# Reshaping a minibinder against a probable Proteus acetyltransferase

Target, a probable acetyltransferase from Proteus: MRIECYSWSDVSEQILEQAIALQNSAFEDMKGNFYQVDIPYKLVLAIDDNQVIGHVAVYLRDVYLDSFPETIGILSCVVVAHKYRGKGVAASLIKMAHAILKEHSVNFSILFAVSHAYYLSSGYIPMKNLTRFIENNEKKEFIYDGGMVCELGSQNWNVNILELNGEVV

Starting binder, 63 residues: MLKTMKVVARYIKEYLEEQGVDVEKFDKLFKEFLEEAEGLDFEEVNKLNRAFRRAVKKLIKEK

A model of the two together, with the target as the first chain:
Amino acid sequence: MRIECYSWSDVSEQILEQAIALQNSAFEDMKGNFYQVDIPYKLVLAIDDNQVIGHVAVYLRDVYLDSFPETIGILSCVVVAHKYRGKGVAASLIKMAHAILKEHSVNFSILFAVSHAYYLSSGYIPMKNLTRFIENNEKKEFIYDGGMVCELGSQNWNVNILELNGEVV
Amino acid sequence: MLKTMKVVARYIKEYLEEQGVDVEKFDKLFKEFLEEAEGLDFEEVNKLNRAFRRAVKKLIKEK
């Protein structure tokens, strides 16, 4: 098993189709809707026997943190094939994603989790701030239950309001 | 960039067909997106993509 990173422009059709198939199997209610909000900055994939068995999409988003502009990383569609679960694959994917974000001088990585427990070991903590975002062409604002943040450098997440400037990826 | 967008567009089109949407309108929107995106950098393509995706969502609502 190996972890590979692809720029959106560099991923082959074969690899991308496998990544989409993996996401379809895990998120059936989203078939046809992957990568629909933003274009990923990078895809981080786990490959075993020439098969994609793990995925995370890495996004860069220009946001406002308490009215101050900043680019943050957003991870989305974290999935590991059922056969490979419980082996640290998700943690390895996130480690690579965070290396990419650190190399781009990003201070914060966020995600929106179904279960917080999966991400605590990767350095994520629940976000307790208000999140402003778009859903169905409507502005929404609330404390997003699944929102989590990881500090990638020395800056602390002391944010009262996160303005996403768009839809959740 | 454009190669990967063509792969994703195939899955979008398949979904639209399942929803009963007029895929000829999608094909026109996607062709325009590809033409405008030619040679642009990541940030510029991302802006065009957001406009393209809003237009696609509108097709779903109008079916």

The binder's helix 1 lies against the target's Trp8, Glu13, Leu16, Glu17 and Ile20, while helix 3 follows the target loop around Gln36, Asp38 and Ile39. All structures and binding outcomes here come from computation, and none is measured. Every substitution is in the binder, and each design is compared with the baseline, the best design so far.

## The Asp38 region and helix 1

Binder Arg50 forms a salt bridge with target Asp38 but sits near the like-charged target Arg61. What is the predicted verdict on R50K?

Neutral, so the baseline stays. Lys50 only grazes target Val37 and Asp38. The salt bridge may be worth little, or losing it may be offset by relieving the repulsion.

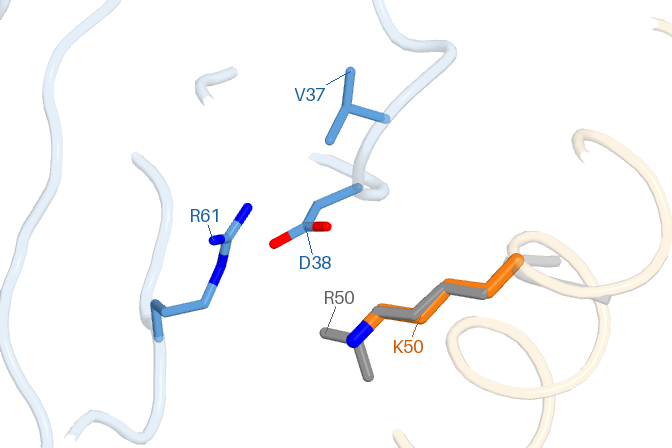
R50K beside target Val37, Asp38 and Arg61, with the old side chain gray, the new one orange and target residues blue. Dashes in these pictures mark polar contacts in a single prediction; only those that persist from model to model count as bonds in the text.

Binder Lys3 brushes target Val11, Val7 rests on target Glu13 and Leu16, and Asn46 hydrogen-bonds to the target's Ile39 backbone. Would dropping K3Q+V7G+N46L mean missing a better binder?

No, predicted binding declines sharply, and no reliable complex emerges. Glycine gives up packing and helix stability, while leucine's side chain cannot hydrogen-bond. Either could be responsible.

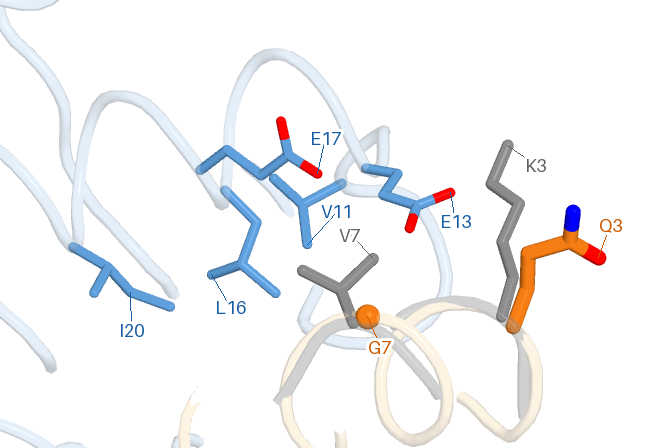
V7G and K3Q near target Val11, Glu13, Leu16, Glu17 and Ile20.

Binder Arg10 pairs with target Glu17, Ile12 touches target Gln36, and Asn49 lies against target Ile39. Does R10L+I12L+N49D improve predicted recognition?

No, it worsens greatly, leaving the binder's placement uncertain. Plausibly, losing a salt bridge and adding an acid near target Asp38 both hurt on this acidic surface.

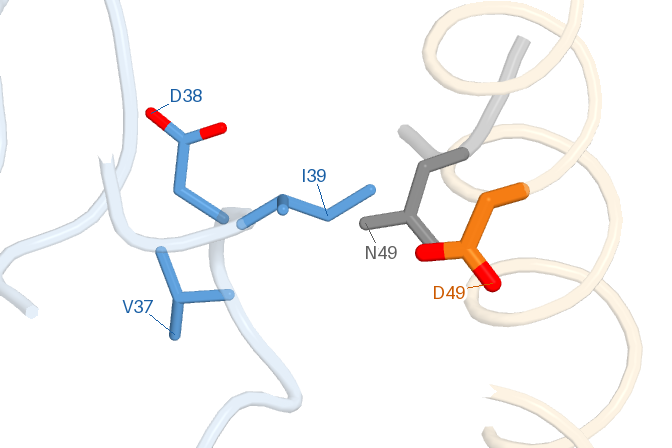
N49D beside target Val37, Asp38 and Ile39.

Binder Val8 packs against target Trp8, Arg50 pairs with target Asp38, and Lys61 skims target Asn136 and Asn137. Is predicted binding up, down or flat after V8F+R50Q+K61L?

Down, with no dependable binding geometry. Phenylalanine may crowd the space beside target Trp8, although the substitutions cannot be judged separately.

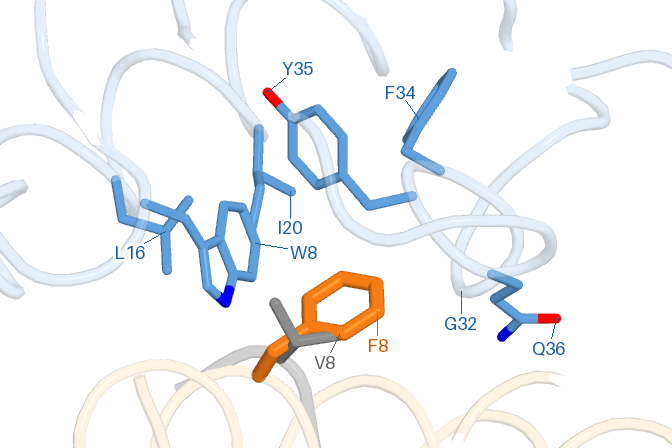
V8F among target Trp8, Leu16, Ile20 and Phe34.

Binder Val8, Arg10 and Asn49 meet target Trp8, Glu17 and Ile39, respectively. How does predicted binding shift, if at all, with V8T+R10Q+N49E?

It shifts far downward, and the arrangement is unresolved. Again, position 10 loses its positive charge while position 49 turns acidic. Threonine's hydroxyl may also suit the nonpolar contact poorly.

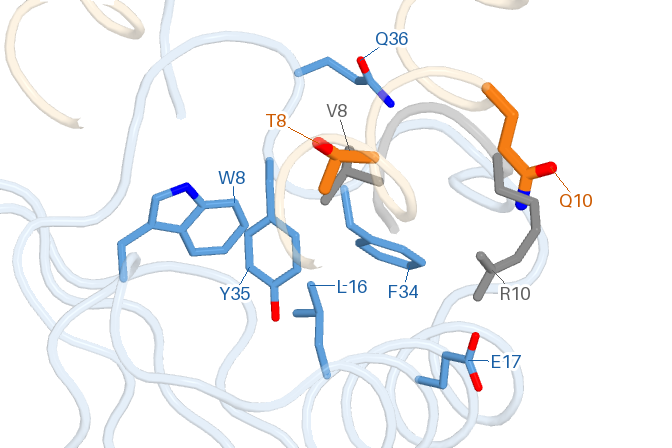
V8T and R10Q near target Trp8, Leu16 and Glu17.

## The loop from Asn33 to Ile39

Binder Asn46 hydrogen-bonds to the target's Ile39 backbone. True or false: N46Q weakens predicted binding?

False, it strengthens it, and this design becomes the baseline. Gln46 keeps the bond and also packs against target Asp38 and Ile39, probably because an extra methylene extends its reach. Elsewhere, binder Tyr11 gains contact with target Glu17, while binder Tyr15 and Val45 lose packing.

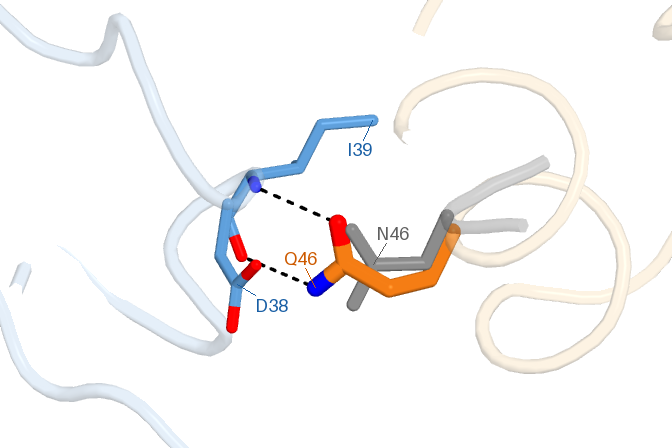
N46Q beside target Asp38 and Ile39.

Binder Tyr15 now only brushes target Asn33. What is the predicted verdict on Y15W?

Neutral, and the baseline stands. Trp15 makes equally faint contact, so the larger ring seems to find little to hold here.

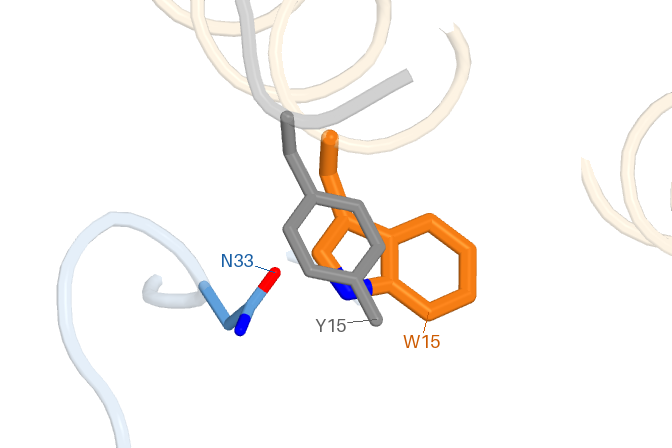
Y15W beside target Asn33.

Binder Met1 lies against target Trp8 and Ile39, Glu18 has no lasting target contact, and Gln46 grips target Asp38 and Ile39. Would discarding M1R+E18L+Q46L mean missing a better binder?

No, predicted binding drops steeply, without a credible complex. Leucine forfeits the hydrogen bond at position 46, and arginine brings charge to a nonpolar patch. Both are plausible causes.

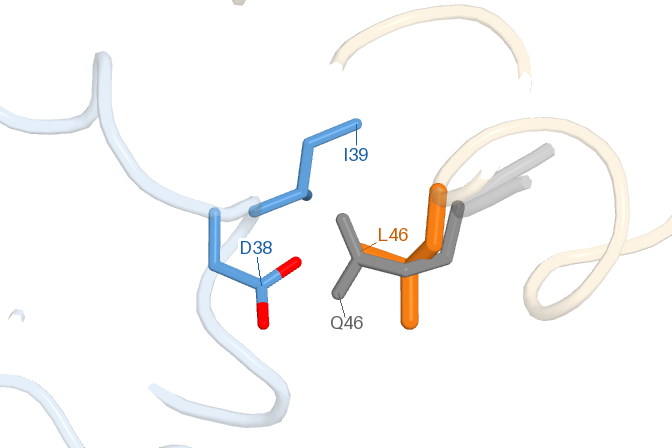
Q46L beside target Asp38 and Ile39.

Binder Tyr15 grazes target Asn33, and Glu18 has no regular partner. Binder Asn49 touches target Ile39 and bonds to the target's Val37 backbone. Does Y15W+E18D+N49H improve predicted recognition?

Yes, and all three substitutions enter the baseline. His49 packs against target Gln36, Asp38 and Ile39, Trp15 settles on target Asn33, and Asp18 stays out of contact. Binder Arg53 gains a salt bridge with target Glu167. Since Y15W alone was neutral, histidine's broad ring is a likely contributor, though its effect is not isolated.

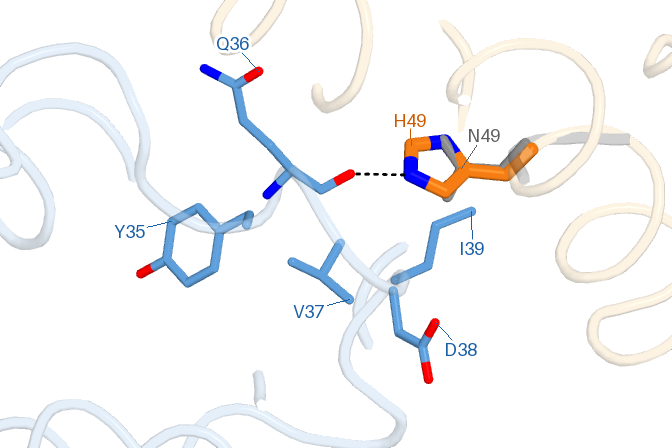
N49H along the target loop from Tyr35 to Ile39.

## Trp8, Ile20 and the Ile39 backbone

Binder Thr4 bonds to the target's Trp8 backbone and packs against target Trp8 and Leu16. Binder Val8 also touches that tryptophan, while Arg53 meets target Gln36, Val37 and Glu167. Is predicted binding up, down or flat after T4L+V8F+R53I?

Far down, with no trustworthy placement. Thr4's hydrogen bond and Arg53's salt bridge become impossible, and phenylalanine may again be too bulky. Their shares of the loss are unknown.

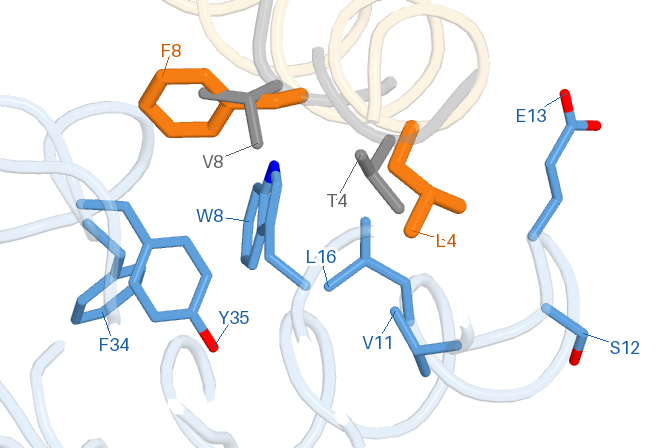
T4L and V8F near target Trp8, Leu16, Phe34 and Tyr35.

Binder Tyr11 spans target Glu17, Ile20 and Gly32. How does predicted binding shift with Y11L?

It shifts far downward. Leu11 touches target Leu16, Glu17 and Ile20 but no longer reaches Gly32. The salt bridge from binder Arg10 disappears, as does packing of binder Met1 on target Trp8 and of binder Trp15 on target Asn33. In this background, the smaller side chain seems to unsettle helix 1.

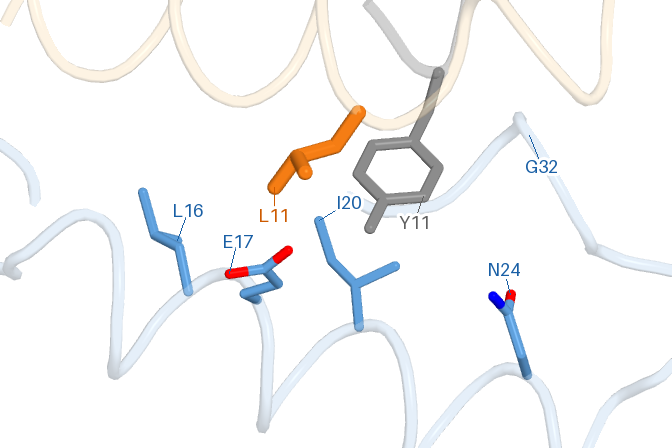
Y11L near target Leu16, Glu17, Ile20 and Gly32.

Binder Gln46 rests on target Asp38 and Ile39 and bonds to the latter's backbone. True or false: Q46Y weakens predicted binding?

True, and greatly. Tyr46 retains the packing but hydrogen-bonds to target Asp38 instead, while binder Phe42 loses target Pro40 and Tyr41. The ring probably cannot reproduce the amide's fit against the backbone.

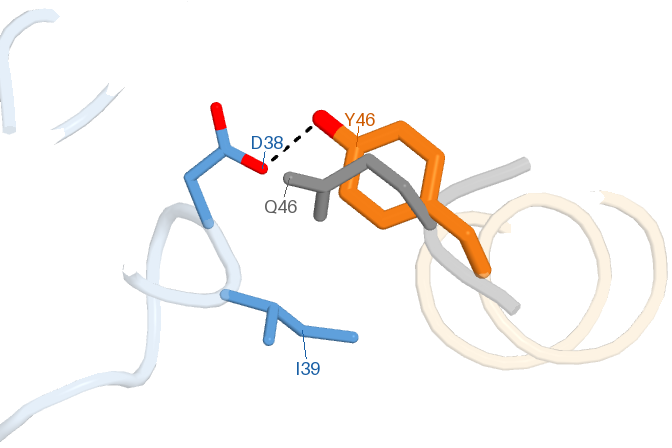
Q46Y beside target Asp38 and Ile39.

## The central loop and Glu167

Binder Tyr11 touches target Glu17, Ile20 and Gly32, Gln19 has no stable target contact, and Arg50 sits between target Asp38 and Arg61. What is the predicted verdict on Y11L+Q19E+R50Y?

Beneficial, and all three join the baseline. Tyr50 packs against target Val37 and Glu167 and hydrogen-bonds to the latter, while Glu19 remains out of contact. Binder Leu11, Val8 and Ile12 now all pack against target Phe34. Because Y11L alone was harmful, the gain depends on its companions. Perhaps Tyr50 helps seat the loop so that Phe34 can use the room leucine leaves.

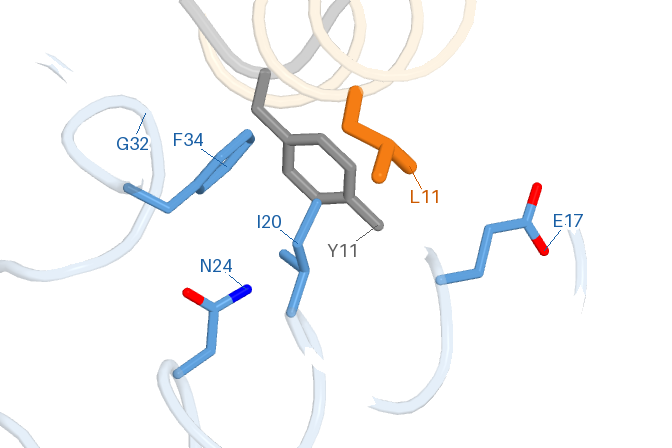
Y11L near target Glu17, Ile20, Gly32 and Phe34.

Binder Leu11 touches target Glu17, Ile20 and Phe34, and Tyr50 holds target Val37 and Glu167. Binder Arg53 rests on target Gln36 and bonds to the backbone of target Gly32, Phe34 and Tyr35. Would dropping L11M+Y50E+R53N mean missing a better binder?

No, predicted binding falls a long way. Binder positions 8, 11 and 12 lose target Phe34, Glu50 faces the like charge of target Asp38, and Asn53 bonds only to the target's Gln36 backbone. Repulsion and shorter reach may together loosen the loop.

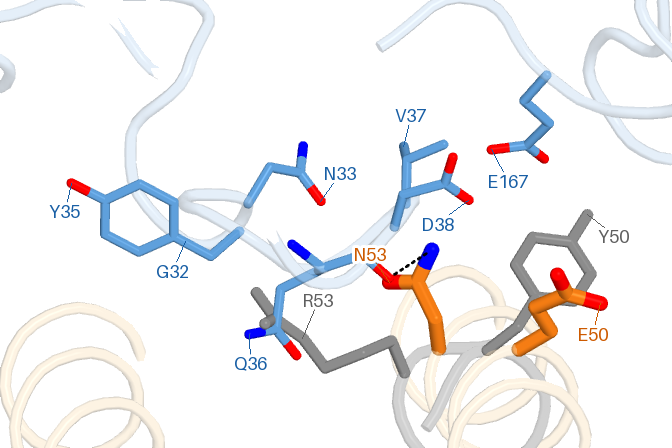
R53N and Y50E near target Tyr35, Gln36, Asp38 and Glu167.

Binder Met1 contacts target Trp8 and Ile39, Trp15 covers target Lys31 and Gly32, and Gln46 holds target Asp38 and Ile39. Does M1Y+W15D+Q46Y improve predicted recognition?

No, it worsens markedly, and no convincing complex forms. Q46Y was damaging alone and may be again, while aspartate removes the broad ring at position 15.

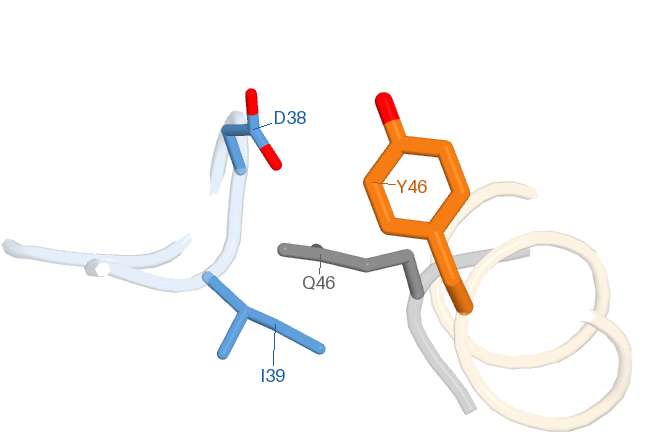
Q46Y next to target Asp38 and Ile39.

Binder Gln46 grips target Asp38 and Ile39, and Tyr50 meets target Val37 and Glu167. Binder His49 packs against target Gln36 and Ile39 while bonding to the backbone of target Tyr35 and Val37. Is predicted binding up, down or flat after Q46N+H49Q+Y50R?

Far down. Asn46 and Gln49 still make backbone hydrogen bonds, but neither packs against target Ile39, and Arg50 merely skims target Asn165. Helix 1 also loses target Phe34. Hydrogen bonds apparently need close packing alongside them here.

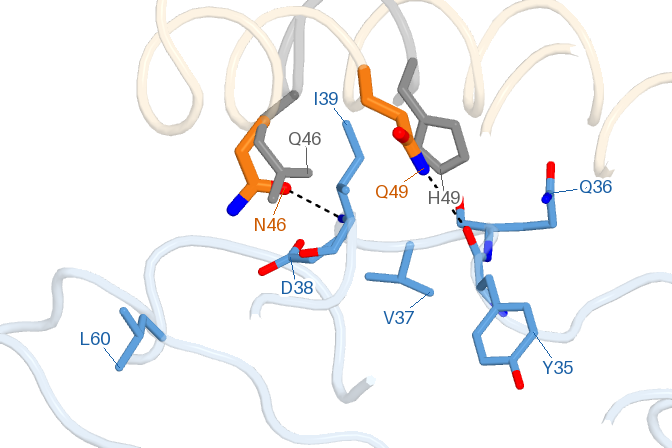
H49Q and Q46N along the target loop from Tyr35 to Ile39.

## What this target wants from a binder

The best design carries Y11L+Y15W+E18D+Q19E+N46Q+N49H+R50Y. It has a confidently modelled interface and is predicted to bind far better than the starting binder.

Its sequence: MLKTMKVVARLIKEWLEDEGVDVEKFDKLFKEFLEEAEGLDFEEVQKLHYAFRRAVKKLIKEK

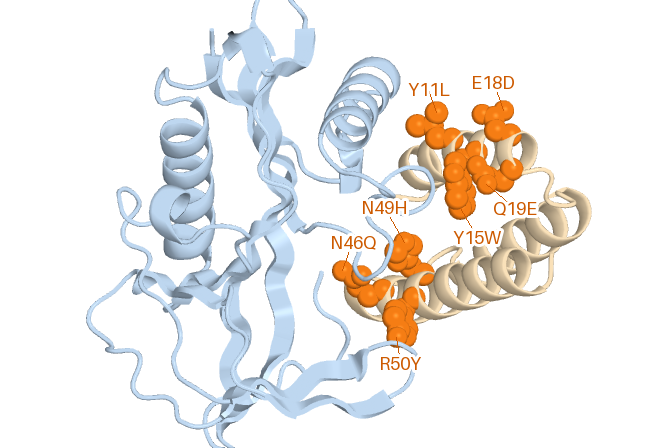
The whole final complex, with the target pale blue, the binder pale orange and side chains that differ from the start as orange spheres.

On helix 3, the predictions favor side chains that both pack against the target loop and hydrogen-bond to it. Glutamine at binder position 46, holding the target's Ile39 backbone, has the clearest support. Histidine at 49 and tyrosine at 50, which reaches target Glu167, are supported only in combinations. Arginine at 53 supplies long reach to the loop backbone.

Along helix 1, the predictions favor keeping Met1, Thr4, Val7 and Val8 against the target's Trp8 and Leu16 surface, with Arg10 facing target Glu13 and Glu17. Binder Val8, Leu11 and Ile12 form a nonpolar cluster on target Phe34, but Leu11 is favored only alongside Q19E+R50Y. Tryptophan at 15 is neutral alone, and positions 18 and 19 make no lasting contact.

The clearest things to avoid are tyrosine at 46 and Y11L on its own. Acids at 49 or 50, phenylalanine at 8, leucine at 46, and loss of arginine at 10 or 53 also accompany weaker predicted binding, though always with other substitutions present.